# Varying a minibinder against DinB

The target was the damage-inducible protein DinB from the FCB group of bacteria.

Target sequence: MTLADRYRRWFEFEQDAHARVLASLDTVSLKNRDEQAFLESVELYAHMMSARLFWLYRFGVTELGPKGLFPTGVSLEELEDVAADTHATWADYLDRLDQAELDRIFEYKSEEGEVYSNSVEDILTQLFHHSAYHRGQIASRLKSLGGTPEPTDFVFWARTQVG

Starting binder: GPLKSVDFWKYMLKIRKKIRKALLEPEKLKIIKKKAEMTEDEFTVDDIKIVIKLVLPNIDENILNQVAKKAKKKGFLKMLKNLYGEV

Modelled complex:
């Protein structure tokens, strides 16, 4: 198993995790969907997708980036389409991923004009951890709204039942 | 073959949306109401299949079986009661 195969496997997990989160958001009753916690949960999901689209744009995979990192006013139905498109484009990129690409150093400017660099490997690792962080924030908010958040622990996806 | 977890959750989201639409149709509402009023002890995988086929009449039977069994474990009746209670 190559290092590139690890990131392809982690991306496969995240497709499942993100589908669980969308299903979990839909468990919030319609009467509670104008609550701030619900609106923030939708915005956090949209942010996870925007971050992924932003890096595809920075990598040169797409010609256009997201409109912003923290989109507002996005419906759950729109998020389904955004997630599907984002995952398809990432799958195409990851299918071509090899060690040379993982070792590629990517330079970028912060909002404040400072220049930073990261390997592609570190950026892929960041997306994995970043999404886990935000899924935790979403799950906590959904509990507060009486929703039914599904667990998105990696081990629950990866394990095999024996006996 | 076995239903992938990601596909199960995609089906569940689709099923929930279609149940909401079905609750606006008098004949489907009547069927859903009858199922939603059952207790957990009465409610079976076959009851889940009835609801799913009501809203997804062309679903593949192997997929239906797998979705319904997993949905039972994931609290399909509680979900159905909540959706019916929104009407």
């Amino acid at each position: 198993m190559t290092l590139a195969d690890r990131y392809r496997r982690w991306f496969e997990f995240e497709q499942d995790a993100h589908a669980r989160v969308l299903a979990s958001l839909d468990t919030v009753s319609l009467k509670n969907r104008d609550e701030q916690a619900f609106l923030e949960s939708v915005e956090l999901y949209a942010h996870m997708m925007s971050a992924r689209l932003f890096w595809l744009y920075r990598f040169g995979v797409t010609e256009l980036g997201p409109k912003g990192l923290f989109p507002t006013g996005v419906s759950l139905e729109e998020l389904e389409d955004v997630a599907a498109d984002t995952h398809a484009t990432w799958a195409d990129y990851l299918d071509r991923l090899d060690q040379a690409e993982l070792d590629r150093i990517f330079e970028y400017k912060s909002e404040e004009g400072e220049v930073y660099s990261n390997s592609v490997e570190d950026i892929l690792t960041q997306l994995f951890h970043h999404s886990a962080y935000h899924r935790g924030q979403i799950a906590s908010r959904l509990k507060s709204l009486g929703g039914t958040p599904e667990p998105t622990d990696f081990v629950f996806w990866a394990r095999t039942q024996v006996g | 073959g076995p239903l992938k977890s990601v596909d199960f959750w995609k089906y569940m989201l689709k099923i929930r949306k279609k149940i909401r639409k079905a609750l606006l149709e008098p004949e489907k509402l009547k069927i859903i109401k009858k199922k939603a009023e059952m207790t957990e002890d009465e409610f079976t995988v076959d009851d889940i299949k009835i609801v799913i086929k009501l809203v997804l009449p062309n679903i593949d039977e192997n997929i239906l079986n797998q979705v319904a069994k997993k949905a039972k474990k994931k609290g399909f009746l509680k979900m159905l009661k909540n959706l019916y209670g929104e009407v």

All structures and binding effects described here were computed, not measured.

## Helix 1 and the target's acidic residues

Trial 1 changed the starting binder, the first template, by K to Q at position 17, R to Q at 20 and E to S at 86. K17 had formed a salt bridge with target E80, R20 another with target D26, and E86 had touched target S29 and L30. Computed binding went down sharply. No reliable complex emerged, perhaps because neutral glutamines cannot replace charge pairs.

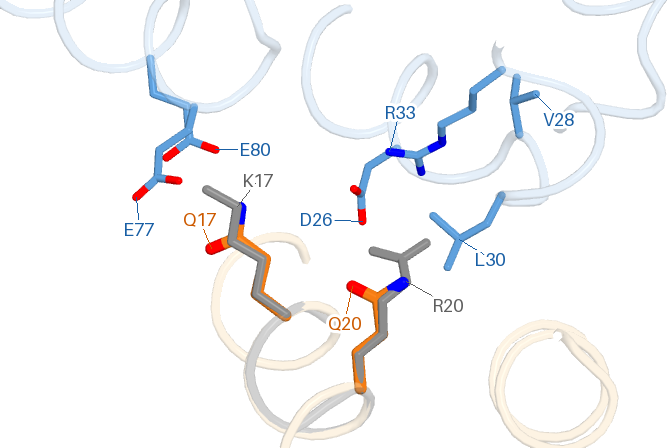
Substitutions to Q at binder positions 17 and 20, overlaid on the template pose, with old side chains gray, new ones orange and target residues, including D26 and E80, blue. These views use one predicted model apiece and draw its polar contacts as dashes; the text follows the consensus of the predictions, so the two can differ.

Trial 2 combined V to K at position 6, R to L at 16 and K to P at 17. These residues had contacted target D16, D26 and E80, respectively. The predicted effect was strongly negative. The binder could not be placed with certainty; besides the lost charges, proline may have disrupted helix 1.

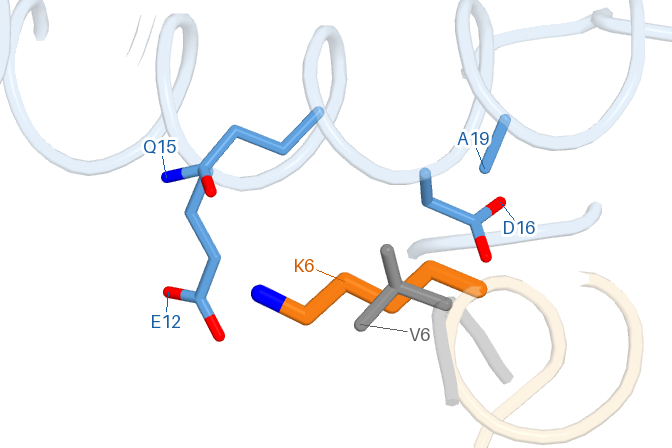
V to K at position 6, overlaid near target Q15, D16 and A19.

Trial 3 made W to R at position 9, R to N at 20 and K to A at 74. W9 had rested against target A19, R20, A23 and E150, while binder R20 and K74 had paired with target D26 and E150. Predicted affinity decreased greatly, with no dependable pose. Arginine plausibly suited the alanine-rich patch poorly.

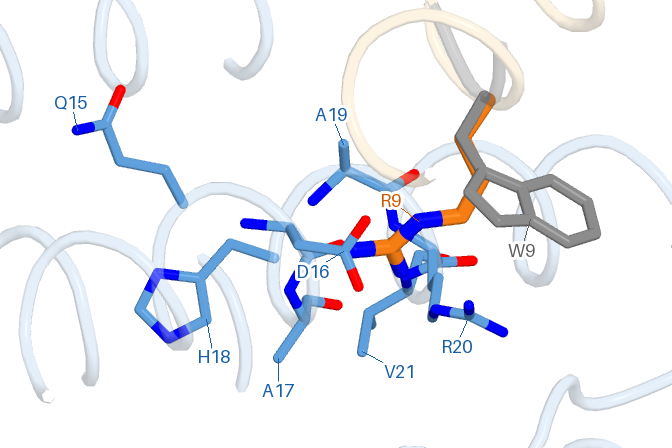
W to R at position 9, overlaid near target A19 and R20.

Trial 4 introduced V to A at position 6, R to K at 20 and E to H at 86, sites contacting target D16, D26 and S29/L30, respectively. This was a much poorer predicted binder, with uncertain placement. Lysine kept the charge but lacks arginine's branched hydrogen-bonding group, one possible cause.

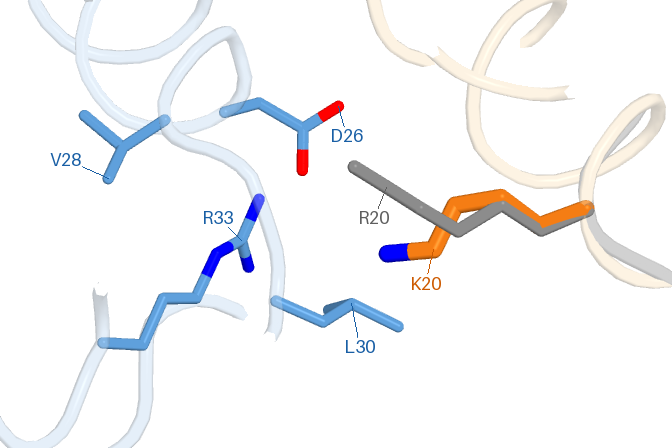
R to K at position 20, overlaid near target D26 and R33.

Trial 5 took V to A at position 6, K to Q at 17 and E to Q at 86, whose partners had been target D16, E80 and S29/L30. The set was predicted to be very damaging. No trustworthy pose resulted, so small losses at separate sites may have added up.

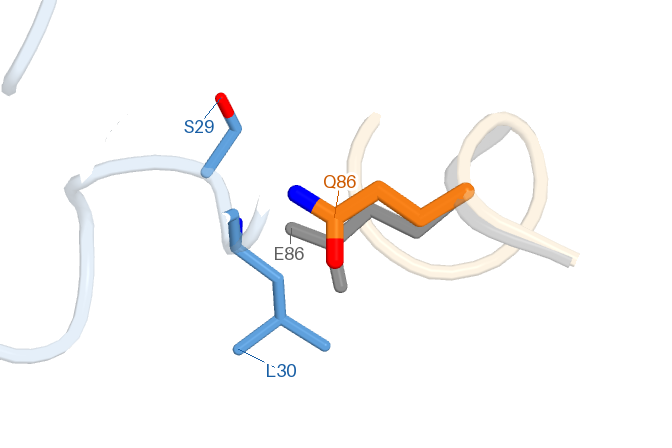
E to Q at position 86, overlaid near target S29 and L30.

## Helix 5 and the polar contacts

Trial 6 made M to S at position 79, N to K at 82 and E to D at 86. Only E86 had consistently reached the target, at S29 and L30. Predicted affinity increased, and this became the template. K82 grazed target T27 and S29, while D86 kept S29 but lost L30. These modest changes did not explain the gain.

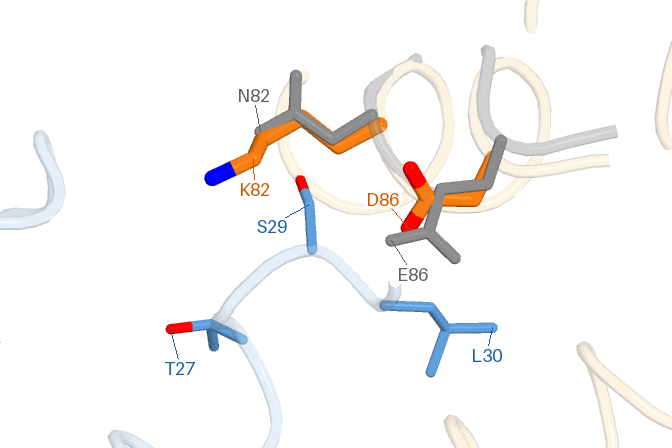
N to K at position 82 and E to D at 86, with target T27, S29 and L30.

Trial 7 paired R to V at position 16 with R to H at 20. Both arginines had bound target D26 through its side chain and backbone. Computed binding fell steeply, and the pose became unreliable. Shorter, largely uncharged replacements probably could not hold this aspartate.

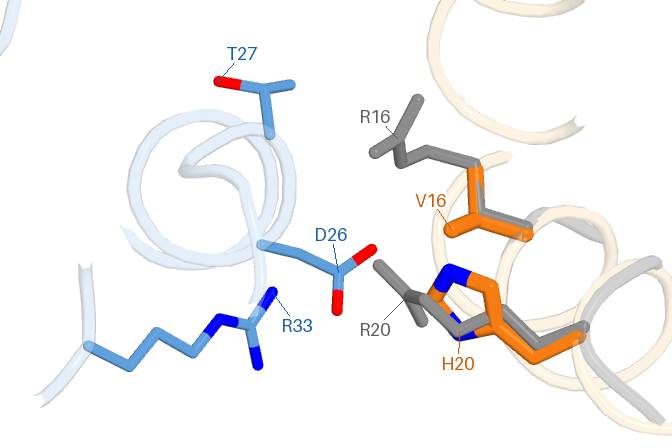
R to V at position 16 and R to H at 20, overlaid near target D26, T27 and R33.

Trial 8 tried S to R at position 5, K to M at 74 and K to F at 82. S5 had hydrogen-bonded to target D16 and R20, K74 had paired with target E150, and K82 had brushed target T27 and S29. The predicted effect was heavily negative, leaving no credible complex. Arginine may have been crowded or repelled by target R20.

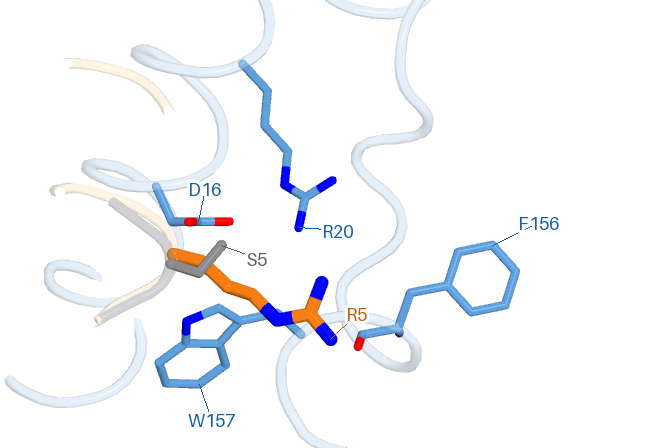
S to R at position 5, overlaid near target D16 and R20.

## The periphery and the aromatic contact

Trial 9 made P to K at position 2, K to Y at 35 and S to M at 79, none a stable contact site. Computed binding went down. The new residues also stayed clear of the target, but binder D86 lost its contact with target S29, suggesting an indirect effect.

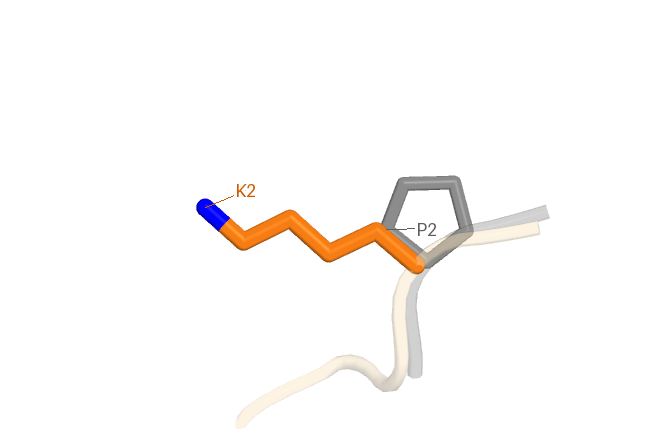
P to K at position 2, with no target residue close enough to draw.

Trial 10 combined W to Y at position 9, R to W at 20 and K to Q at 74. The originals had covered target A19 and A23 and paired with target D26 and E150, respectively. Predicted affinity dropped markedly, and no pose was convincing. Losing both charge pairs may have mattered as much as shrinking the ring.

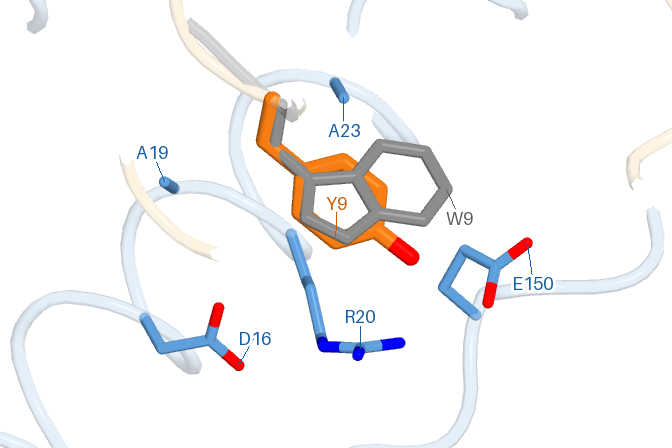
W to Y at position 9, overlaid near target A19, R20 and A23.

Trial 11 introduced D to E at position 41, in a loop, and K to E at 78, in helix 5. Neither residue had made lasting target contact. The pair was predicted to be advantageous and was carried forward. Neither glutamate engaged the target, so direct contacts offered no explanation.

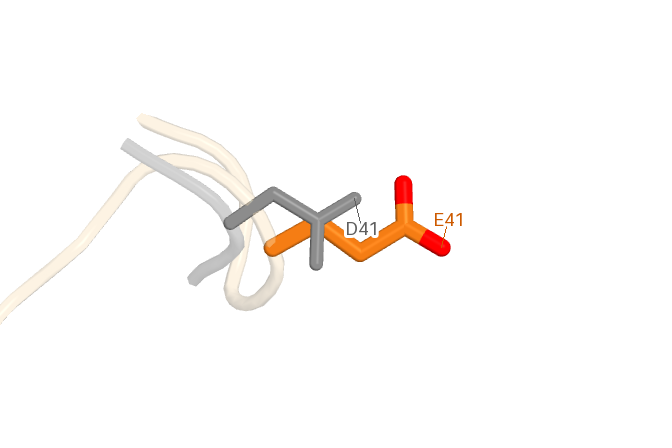
D to E at position 41, with no target residue within drawing range.

## Along the face of helix 1

Trial 12 made V to Y at position 6, L to E at 13 and K to H at 82. V6 had touched target D16, L13 had lain against target D26 and E80, and K82 now hydrogen-bonded to the target's G146 backbone. The result was a far poorer predicted binder without a well-defined pose. Glutamate between acidic target residues was probably repelled.

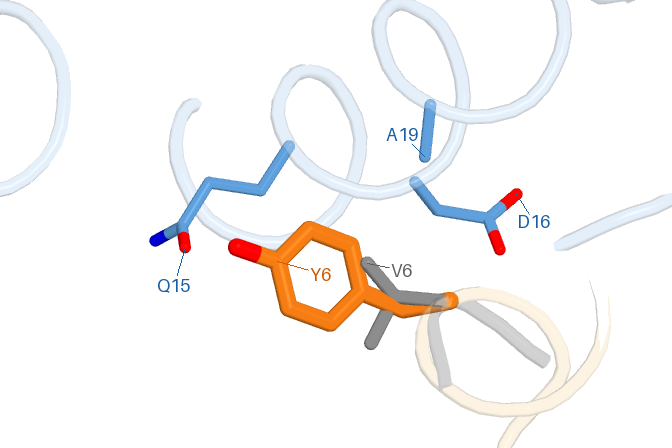
V to Y at position 6, overlaid near target Q15, D16 and A19.

Trial 13 paired S to G at position 5 with L to N at 13, sites contacting target D16/R20 and D26/E80. Computed binding went far down, and the placement was doubtful. Removing a hydroxyl and a nonpolar side chain likely cost hydrogen bonding and packing.

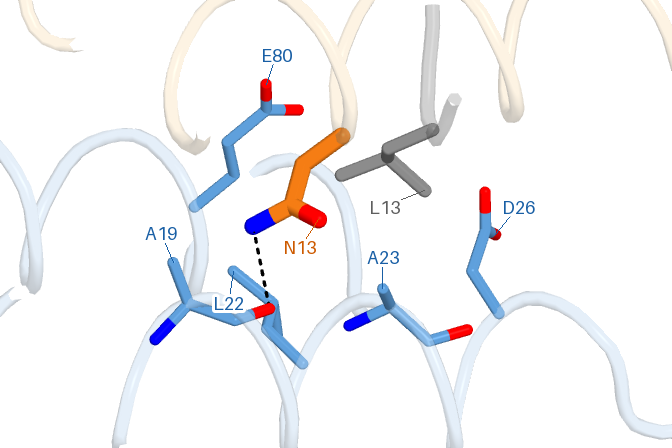
L to N at position 13, with target L22, D26 and E80.

Trial 14 tried W to E at position 9, K to Y at 82 and D to L at 86. W9 had covered target A19 and A23, while K82 and D86 had hydrogen-bonded to target G146 and S29/L30. These substitutions were predicted to be severely damaging, with no reliable arrangement. Glutamate presumably matched the alanines and nearby target E150 badly.

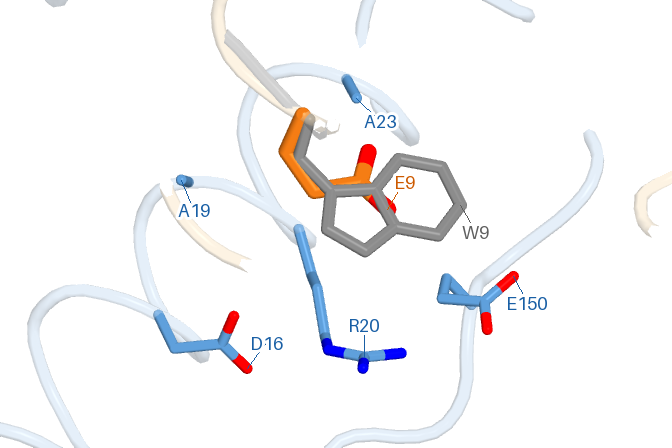
W to E at position 9, overlaid near target A19, A23 and E150.

Trial 15 made two conservative substitutions, W to Y at position 9 and R to K at 16, which had contacted the target's alanine patch and D26/T27. Predicted affinity decreased sharply, and the pose was unresolved. Aromaticity and charge were retained, suggesting that exact shape mattered at one or both sites.

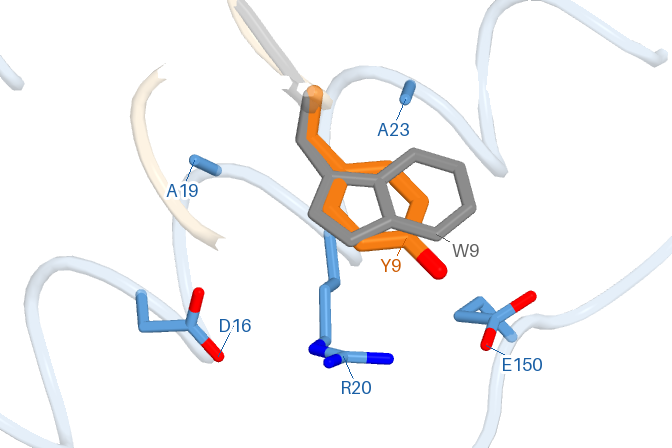
W to Y at position 9, overlaid near target A19, A23 and E150.

## Around target D26 and E80

Trial 16 combined K to Q at position 17, L to R at 29 and N to G at 58. Only K17 had held a steady target contact, its salt bridge with E80. The predicted effect was positive, making this the template. Q17 only skimmed target D26 and E80, R29 and G58 made no steady contact, and binder L13 regained target L22. That packing may have helped. The bridge appeared dispensable, so the glutamine alone probably did not explain trials 1 and 5.

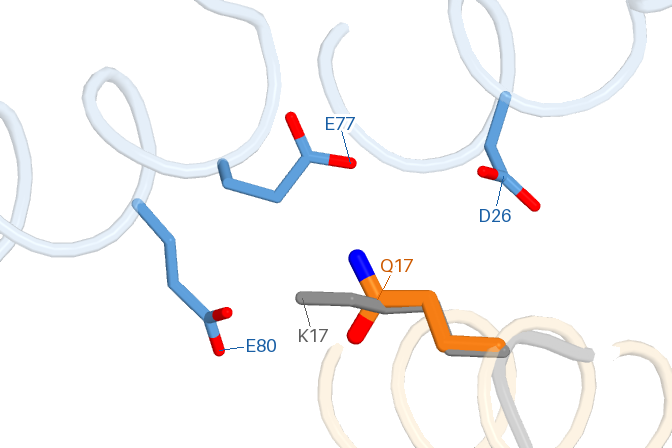
K to Q at position 17, with target D26, E77 and E80.

Trial 17 made S to K at position 5, R to E at 20 and K to I at 74, whose partners had included target D16, D26 and E150, respectively. Computed binding plunged, and no dependable complex formed. Reversing the charge facing target D26 likely turned attraction into repulsion.

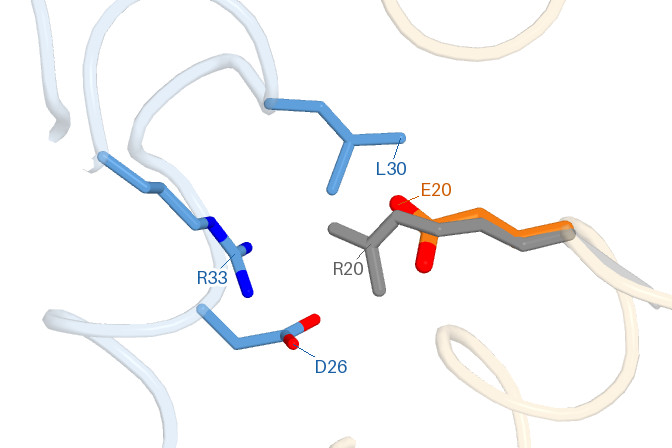
R to E at position 20, overlaid near target D26, L30 and R33.

Trial 18 introduced V to I at position 6, L to M at 13 and Q to R at 17. V6 had touched target Q15 and D16, L13 target L22 and D26, and Q17, faintly, target D26 and E80. This was a much poorer predicted binder. Yet I6 kept its contacts, M13 added target A23, R17 bridged to target E80, and binder K74 settled against target E150. The contacts did not account for the loss.

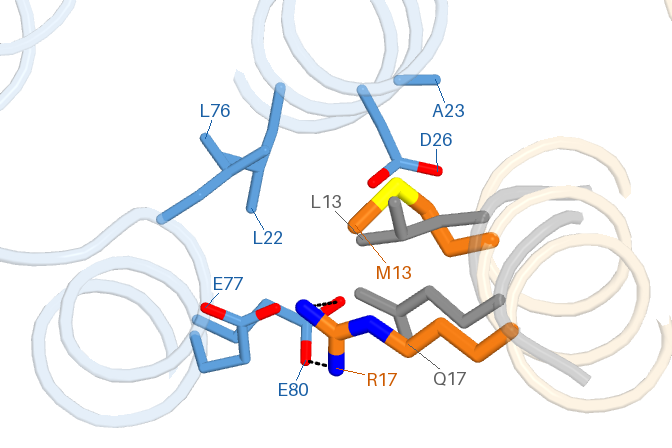
L to M at position 13 and Q to R at 17, with target L22, A23, D26 and E80.

## The whole interface

The best design came from trial 16 and retained the substitutions of trials 6 and 11. It was a far better predicted binder than the start, with a confidently modelled interface.

Final binder: GPLKSVDFWKYMLKIRQKIRKALLEPEKRKIIKKKAEMTEEEFTVDDIKIVIKLVLPGIDENILNQVAKKAKKKGFLESLKKLYGDV

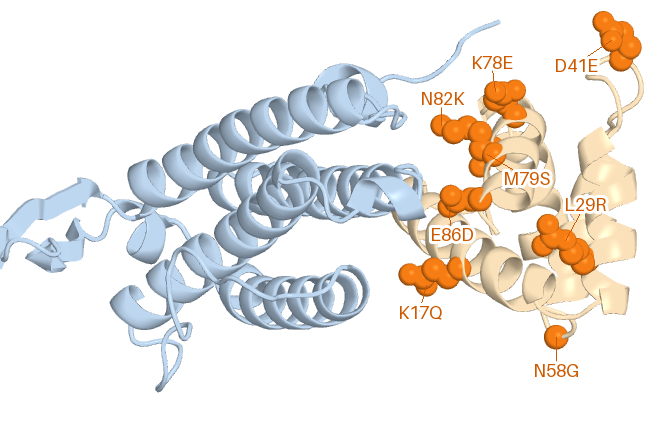
The final complex, with the target pale blue, the binder pale orange and side chains differing from the start as orange spheres.

Because substitutions always came in groups, the preferences at individual positions are inferences. The predictions favor an interface carried by helix 1: a small hydroxyl at position 5 for target D16 and R20, compact valine at 6, tryptophan at 9 over target A19 and A23, leucine at 13 against target L22, and arginines at 16 and 20 holding target D26. Support comes from lysine at 74 for target E150, lysine at 82 for the target's G146 backbone, and aspartate at 86 beside target S29 and L30. Neutral glutamine suffices at 17.

The predictions argue against acids facing target D26, charges at position 9, proline within helix 1 and even conservative replacement of the central residues. They favor keeping that core and varying its surroundings, without assuming that extra contacts mean tighter predicted binding.